Reshaping an antibody Fv against a bacterial carrier domain

An arginine near the end of a helix, one turn from another arginine and next to an aspartate, is the most distinctive residue at this site. The target is a carrier domain-containing protein from Planctomycetota, possibly one domain of a longer chain.

Target sequence: MTPSIADAVTTTIRSVLRDTGRDGREITPASVLAADIGLDSLDLAQTIVLLERSLGIDPFRSAPTTGSRPPLRTVSDLIAIYTSALNDSLDHS

Starting Fv: VH: EVQLQQSGPELVKPGASVKMSCKASGYSFTSYEMHWVKQKPGQGLEWIGFIYPAPGYTKYNEKFKGKATLTSDKSSSTAYMELSSLTSKDSAVYYCAREDPYTYNFDYWGQGTTLTVSS VL: DVLMTQTPLSLPVSLGDQASISCRSSQSLVNSNGNIFLEWYLQKPGQSPKLLIYKVSNRFSGVPDRFSGSGSGTDFTLKISRVEAEDLGVYYCFQHLKTPFTFGGGTKLEIK

Co-folded model of the target and the binder:
Amino acid sequence: MTPSIADAVTTTIRSVLRDTGRDGREITPASVLAADIGLDSLDLAQTIVLLERSLGIDPFRSAPTTGSRPPLRTVSDLIAIYTSALNDSLDHS
Amino acid sequence: EVQLQQSGPELVKPGASVKMSCKASGYSFTSYEMHWVKQKPGQGLEWIGFIYPAPGYTKYNEKFKGKATLTSDKSSSTAYMELSSLTSKDSAVYYCAREDPYTYNFDYWGQGTTLTVSS
Amino acid sequence: DVLMTQTPLSLPVSLGDQASISCRSSQSLVNSNGNIFLEWYLQKPGQSPKLLIYKVSNRFSGVPDRFSGSGSGTDFTLKISRVEAEDLGVYYCFQHLKTPFTFGGGTKLEIK
Repeated sequence: MTPSIADAVTTTIRSVLRDTGRDGREITPASVLAADIGLDSLDLAQTIVLLERSLGIDPFRSAPTTGSRPPLRTVSDLIAIYTSALNDSLDHS
Repeated sequence: EVQLQQSGPELVKPGASVKMSCKASGYSFTSYEMHWVKQKPGQGLEWIGFIYPAPGYTKYNEKFKGKATLTSDKSSSTAYMELSSLTSKDSAVYYCAREDPYTYNFDYWGQGTTLTVSS
Repeated sequence: DVLMTQTPLSLPVSLGDQASISCRSSQSLVNSNGNIFLEWYLQKPGQSPKLLIYKVSNRFSGVPDRFSGSGSGTDFTLKISRVEAEDLGVYYCFQHLKTPFTFGGGTKLEIK
């Protein structure tokens, strides 16, 4: 069974928040990572590290060949970035 | 349907270690935290910690650091708890419980594993 | 740690009675979004705990409407409007806002 990217992102953010003492925050796709959830830049970096370990992909390793990277503001943005990276990985495998 | 099936009762000597299991079925095991709870006879419930199986991430109640070790086997959808340096204070029923990441509640519990530590 | 204090320890009732169980936390259980991370569990004899109420007042799936929860940031109440035999057991309040997550000491609902 392919793991849900949404479930992995949500569970990972929950786990990081436990380390910051701000656990118990509600996490939805619309939640703003900084303002609603309270992830600072170090928390977000830890989230990305754990997601890489969970999913086996690192969407931030390569610079885009054209244009800018989509903004990373909400939980749904994070889900979309990992979903796109997973699809690219499967296509090149 | 979600089910958590725990291993059978254990009778062990003081100073030994024991490893108990919680086999999950009916959901994507690796994407949900598995929590462990202790219940001594005639006493309340005590949260031990959790494992997030996908990355192997764990958190412990400070009270149980050095006592409990949480692991999992993703291929068999099984969570494990090892209790070390057993004393009579460790005699209890131990539950595994799944946390729903969206509602944050323990929606499914195992049936419990009874541990008896006797001299 | 967040201390959870339940009263009473034992609550003898007759079937059909109203029952009321109190839980107090040593710290506010309100998160930044205004949600309150207080739950109630029932453990029937010989069984594992089962969720009854989450976020103070929301009944979990399959829980009869004779169960109701109420309260504010530190003071919470579970009420049973008409106690039935299947309601007997030990009730626990539980906070999961801050680690370590903590349970109340339990309230045993039993027949007089």

All structures and outcomes here come from a structural model, so they are plausible but untested predictions. H: and L: mark the antibody's heavy and light chains, each numbered sequentially, and residues without a prefix belong to the target. Each design is built on and compared with the template, the best sequence so far. Initially that is the starting Fv, which the model cannot place reliably on the target.

The first design, H:Ser28→Asn/H:Tyr52→Ile/H:Tyr102→Leu, changes all three heavy-chain CDRs, at residues with no dependable contacts yet. It is disfavored by the calculation. Its placement stays uncertain, so contacts offer no explanation.

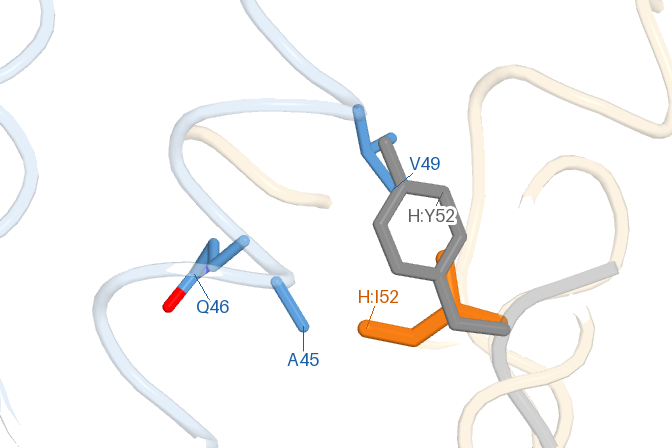
H:Tyr52→Ile near Ala45, Gln46 and Val49, with the old binder laid onto the new pose; in close-ups the old side chain is gray, the new one orange and target residues blue. Throughout, dashed lines are the polar contacts of just the one model drawn; the text follows the consensus of the predictions, so the two can differ.

H:Tyr57→Leu/H:Pro101→Phe/L:Phe37→Ser alters CDR-H2, CDR-H3 and CDR-L1, again without known partners. This design is predicted to bind worse. No definite arrangement emerges, and no single mutation can be blamed.

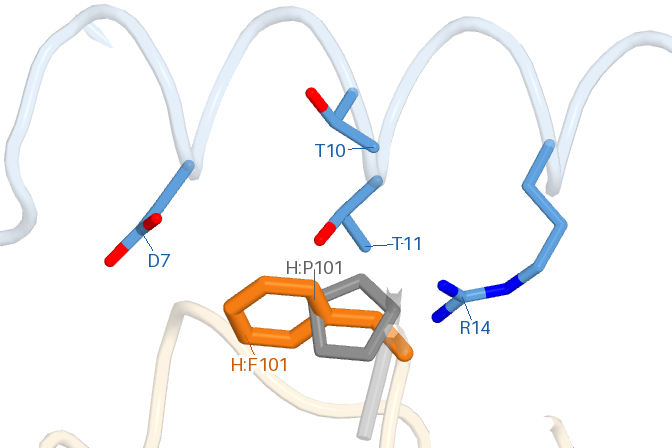
H:Pro101→Phe with Asp7, Thr10, Thr11 and Arg14.

H:Tyr104→Val shrinks a CDR-H3 residue whose surroundings are likewise undefined. The calculation favors it, and it becomes the template. The Fv now settles on the target, with the valine against Arg14. A compact hydrophobic group probably fits beside the arginine's aliphatic stem where a tyrosine ring does not.

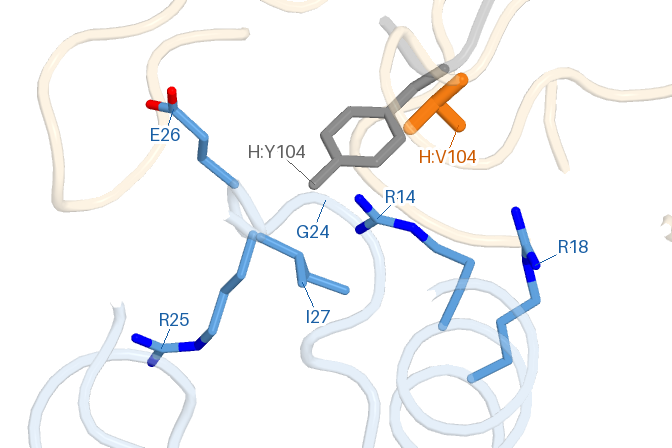
H:Tyr104→Val with Arg14, Arg18 and the stretch from Gly24 to Ile27.

H:His35→Glu replaces a CDR-H1 histidine that only grazes Arg18. Predicted binding is worse. Despite its complementary charge, the glutamate stays at the arginine's fringe and makes no salt bridge. It may pay for partial burial and get little back.

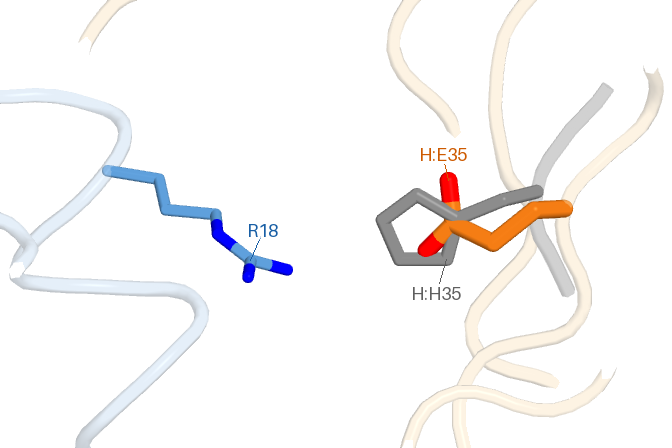
H:His35→Glu beside Arg18.

Next comes H:Pro55→Glu/H:Val104→Ile/L:Asn33→Gly. The CDR-H2 proline rests on Leu50 and Arg53 and makes a backbone hydrogen bond to the latter, the valine lies on Arg14, and the CDR-L1 asparagine brushes Glu26. The combination is strongly disfavored by the calculation, and the Fv loses its defined position. Losing the proline's rigid nonpolar ring or crowding Arg14 could be responsible, but the effects cannot be separated.

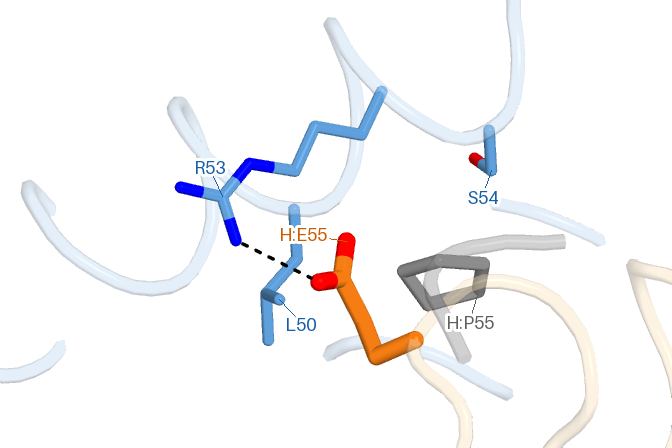
H:Pro55→Glu with Leu50, Arg53 and Ser54.

H:Phe50→Val removes a CDR-H2 ring that lies against Ser15 and Arg18. The design is predicted to bind much worse, and its placement becomes unreliable. Valine is probably too short to replace the broad aromatic surface supporting the arginine.

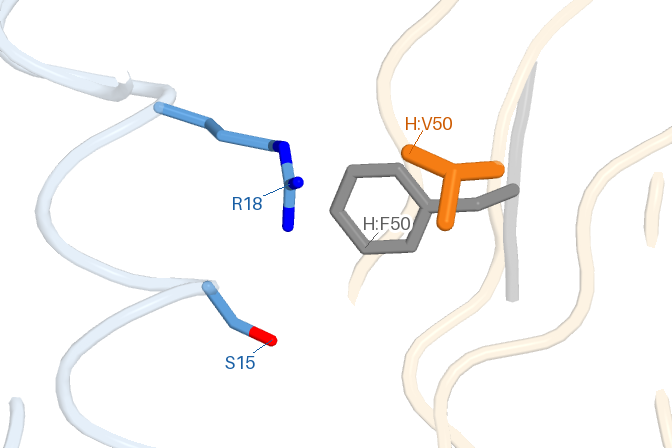
H:Phe50→Val near Ser15 and Arg18, with the variant laid onto the earlier design's pose.

H:His35→Gly/L:Phe101→Tyr changes two neighbors of Arg18: the histidine at its edge and a CDR-L3 phenylalanine packed against it. The calculation strongly disfavors the pair, and again no stable placement remains. The glycine may leave a cavity, or the added hydroxyl may lack room.

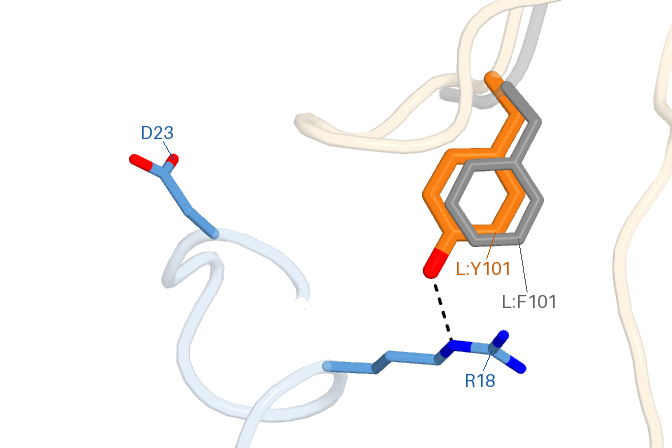
L:Phe101→Tyr with Arg18 and Asp23.

H:Ala54→Ile enlarges a CDR-H2 residue whose methyl sits against Ser54 of the target. Binding is predicted to be far worse, with the docking no longer well defined. The loop likely runs too close to this helix to admit a branched side chain.

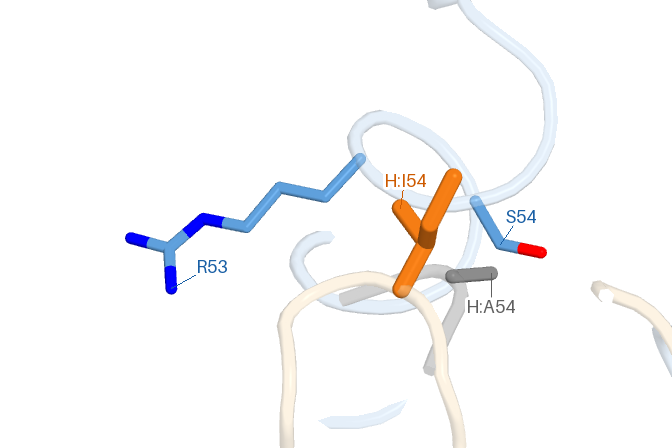
H:Ala54→Ile with Arg53 and Ser54.

H:Ala54→Gly instead deletes that methyl from beside Ser54. This is favored by the calculation and carried forward. The glycine only skims Arg53 and Ser54, so added contact is not the explanation. Together with the isoleucine result, it suggests a tight spot where less bulk, or a freer backbone, helps the loop settle.

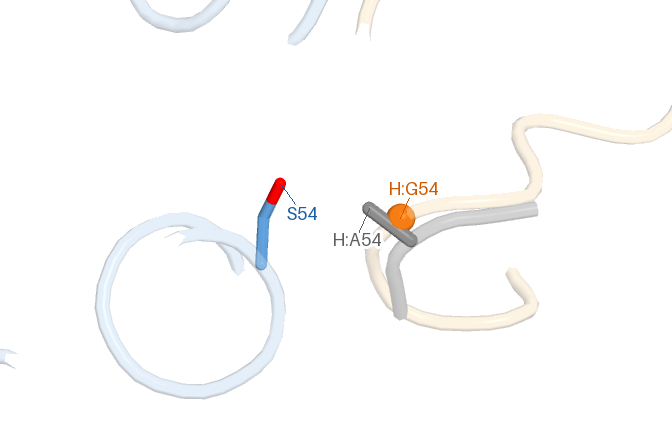
H:Ala54→Gly beside Ser54.

H:Gly26→Arg/L:Asn33→Asp changes two peripheral residues, a CDR-H1 glycine just reaching Met1 and the asparagine lightly touching Arg25 and Glu26. The pair is predicted to bind better and joins the template. The arginine remains marginal, while the aspartate lies against Arg25 and hydrogen-bonds to the Glu26 backbone. H:Lys59 gains a salt bridge to Asp19 and L:Ser32 a bond to the Gly21 backbone, though H:Pro55 loses its bond to Arg53. An acid plausibly suits the neighborhood of Arg25, but neither mutation is tested alone.

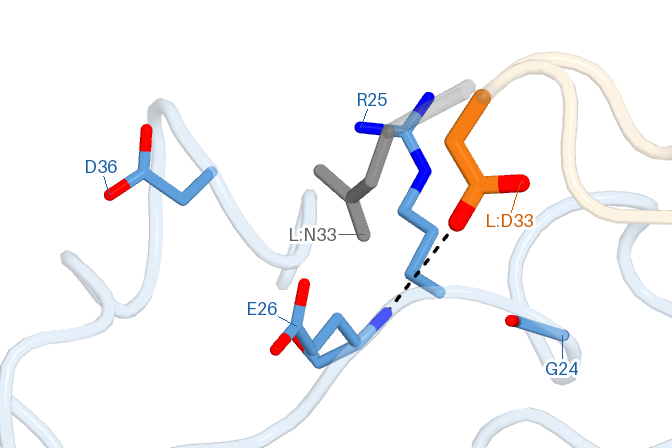
L:Asn33→Asp with Gly24, Arg25, Glu26 and Asp36.

H:Tyr57→Lys replaces a CDR-H2 ring resting on Ser15. Predicted binding is essentially unchanged, and the template stays. The lysine hydrogen-bonds to Ser15 and pairs with Asp19, and L:Asn31 reaches the Gly24 backbone. However, the bonds from H:Lys59 to Asp19, H:Glu33 to Ser15 and L:Ser32 to Gly21 disappear. The new lysine seems mainly to take over partners that were already satisfied.

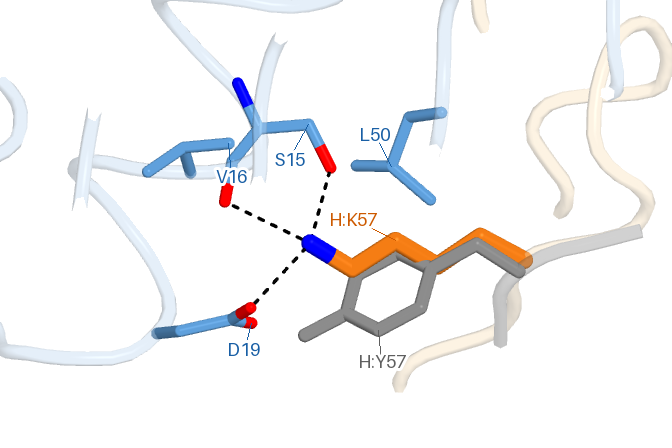
H:Tyr57→Lys with Ser15, Val16, Asp19 and Leu50.

In H:Ser31→Asn/L:Asn35→Met/L:Leu97→Phe, the original CDR-H1 serine contacts Asp7 and Ala8, with its backbone bonded to Thr11. The CDR-L1 asparagine skirts Gly24 and Glu26, and the CDR-L3 leucine skirts Asp19 and Asp23. The calculation is about indifferent, so none is kept. H:Asn31 retains the serine's contacts and adds a bond to the Ser4 backbone, while both light-chain replacements stay peripheral. Elsewhere, gains such as H:Tyr57 bonding to Asp19 appear to be offset by losses such as H:Tyr32 leaving Asp7.

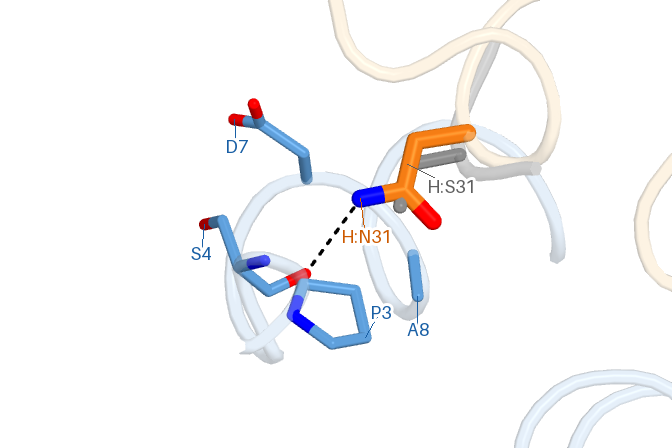
H:Ser31→Asn with Pro3, Ser4, Asp7 and Ala8.

H:Arg26→Leu/H:Tyr102→Phe/L:Phe37→Arg changes the arginine near Met1, a CDR-H3 tyrosine, and a CDR-L1 ring lying on Gly24. The tyrosine covers Asp7 and Thr10 and hydrogen-bonds to the Asp7 side chain and the backbone of Ala6 and Asp7. This design is predicted to bind much worse. The leucine remains marginal, and H:Phe102 keeps the packing without the hydrogen bonds. L:Arg37 bonds to the backbone of Gly24 and Arg25 but brings positive charge close to Arg14, which loses contact with H:Val104. Repulsion and the missing hydroxyl may both contribute.

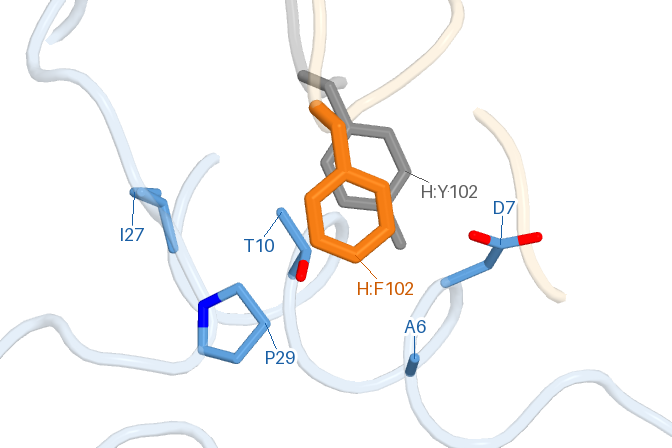
H:Tyr102→Phe with Ala6, Asp7, Thr10, Ile27 and Pro29.

H:Tyr57→Lys/L:Asp33→Asn/L:Leu97→Ile revisits the tyrosine on Ser15, reverts the aspartate touching Arg25 and Glu26, and changes the leucine at the edge of Asp19 and Asp23. The calculation favors this design, making it the template. The lysine again takes over Ser15 and Asp19, and L:Asn33 has no persistent contact. L:Ile97 now packs against Asp23, L:Asn31 bonds to the Asp23 backbone, and L:Phe37 settles against Arg14 and Asp23. Since the lysine alone was neutral, the gain may come from this closer light-chain fit, possibly in combination with it.

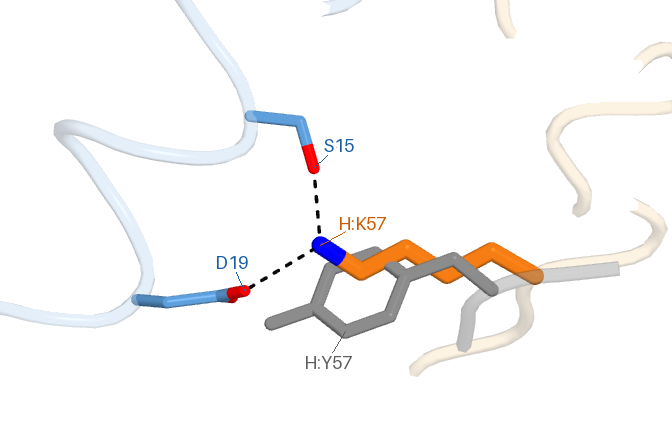
H:Tyr57→Lys with Ser15 and Asp19.

H:Tyr102→Phe, now alone, removes the hydroxyl from a residue that covers Asp7 and Thr10 and bonds to Asp7 and the Ala6 backbone. It is disfavored by the calculation. The ring still packs, but its hydrogen bonds are gone, as are those from H:Ser28 and H:Ser31 to the Ser4 backbone. The hydroxyl apparently helps anchor the start of the helix.

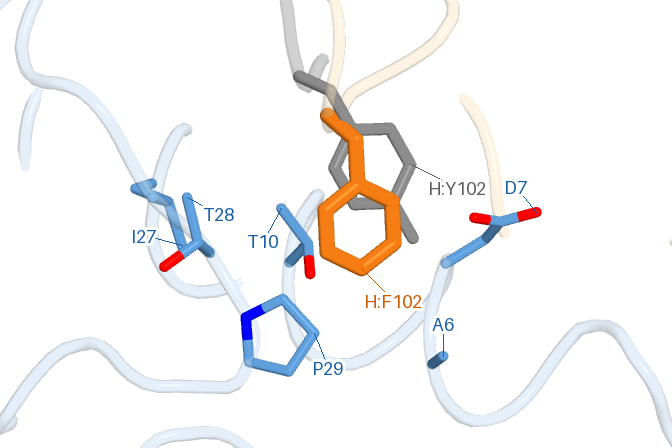
H:Tyr102→Phe with Ala6, Asp7, Thr10, Ile27, Thr28 and Pro29.

The best design is therefore the fourteenth, which differs from the start by H:Gly26→Arg/H:Ala54→Gly/H:Tyr57→Lys/H:Tyr104→Val/L:Leu97→Ile. It is predicted to bind far better than the starting Fv, with a confidently modelled interface.

Final Fv: VH: EVQLQQSGPELVKPGASVKMSCKASRYSFTSYEMHWVKQKPGQGLEWIGFIYPGPGKTKYNEKFKGKATLTSDKSSSTAYMELSSLTSKDSAVYYCAREDPYTVNFDYWGQGTTLTVSS VL: DVLMTQTPLSLPVSLGDQASISCRSSQSLVNSNGNIFLEWYLQKPGQSPKLLIYKVSNRFSGVPDRFSGSGSGTDFTLKISRVEAEDLGVYYCFQHIKTPFTFGGGTKLEIK

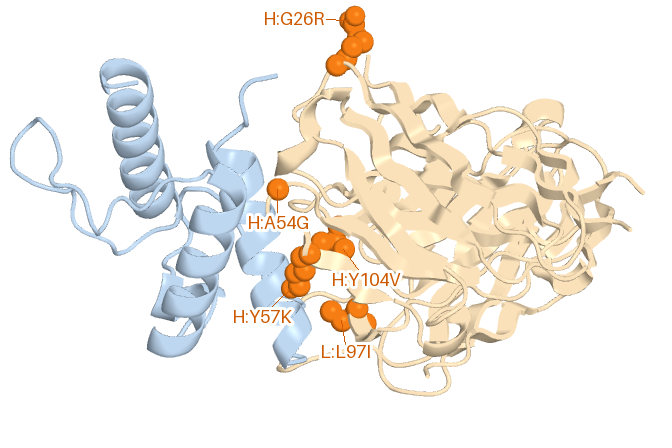
The whole final complex, with the target pale blue, the binder pale orange and the side chains that differ from the start as orange spheres.

The predictions favor a binder that follows the target's first helix from Asp7 to Asp19 and holds the loop beyond it. Arg18 takes salt bridges from H:Glu33 and H:Glu99 and aromatic packing from L:Phe101, with a ring also preferred nearby at H:Phe50. Arg14 suits the compact H:Val104, the ring of L:Phe37 and the backbone of H:Pro101. The start of the helix takes tyrosines that both pack and hydrogen-bond: H:Tyr102 and H:Tyr32 at Asp7, and H:Tyr52 along Ala8, Thr11 and Thr12. Around the edges, H:Lys57 pairs with Asp19 and L:Lys55 with Glu26, L:Asn31 and L:Asn35 bond to the loop backbone, and L:Ile97 rests on Asp23. Against the helix bearing Leu50 to Ser54, the model favors the small H:Gly54 beside H:Pro55.

The calculations argue against bulk at H:Gly54, a tyrosine in place of H:Val104, shrinking H:Phe50, an acid at H:His35 and removing the H:Tyr102 hydroxyl. Positive charge beside Arg14 is also suspect, though it is seen only alongside other mutations.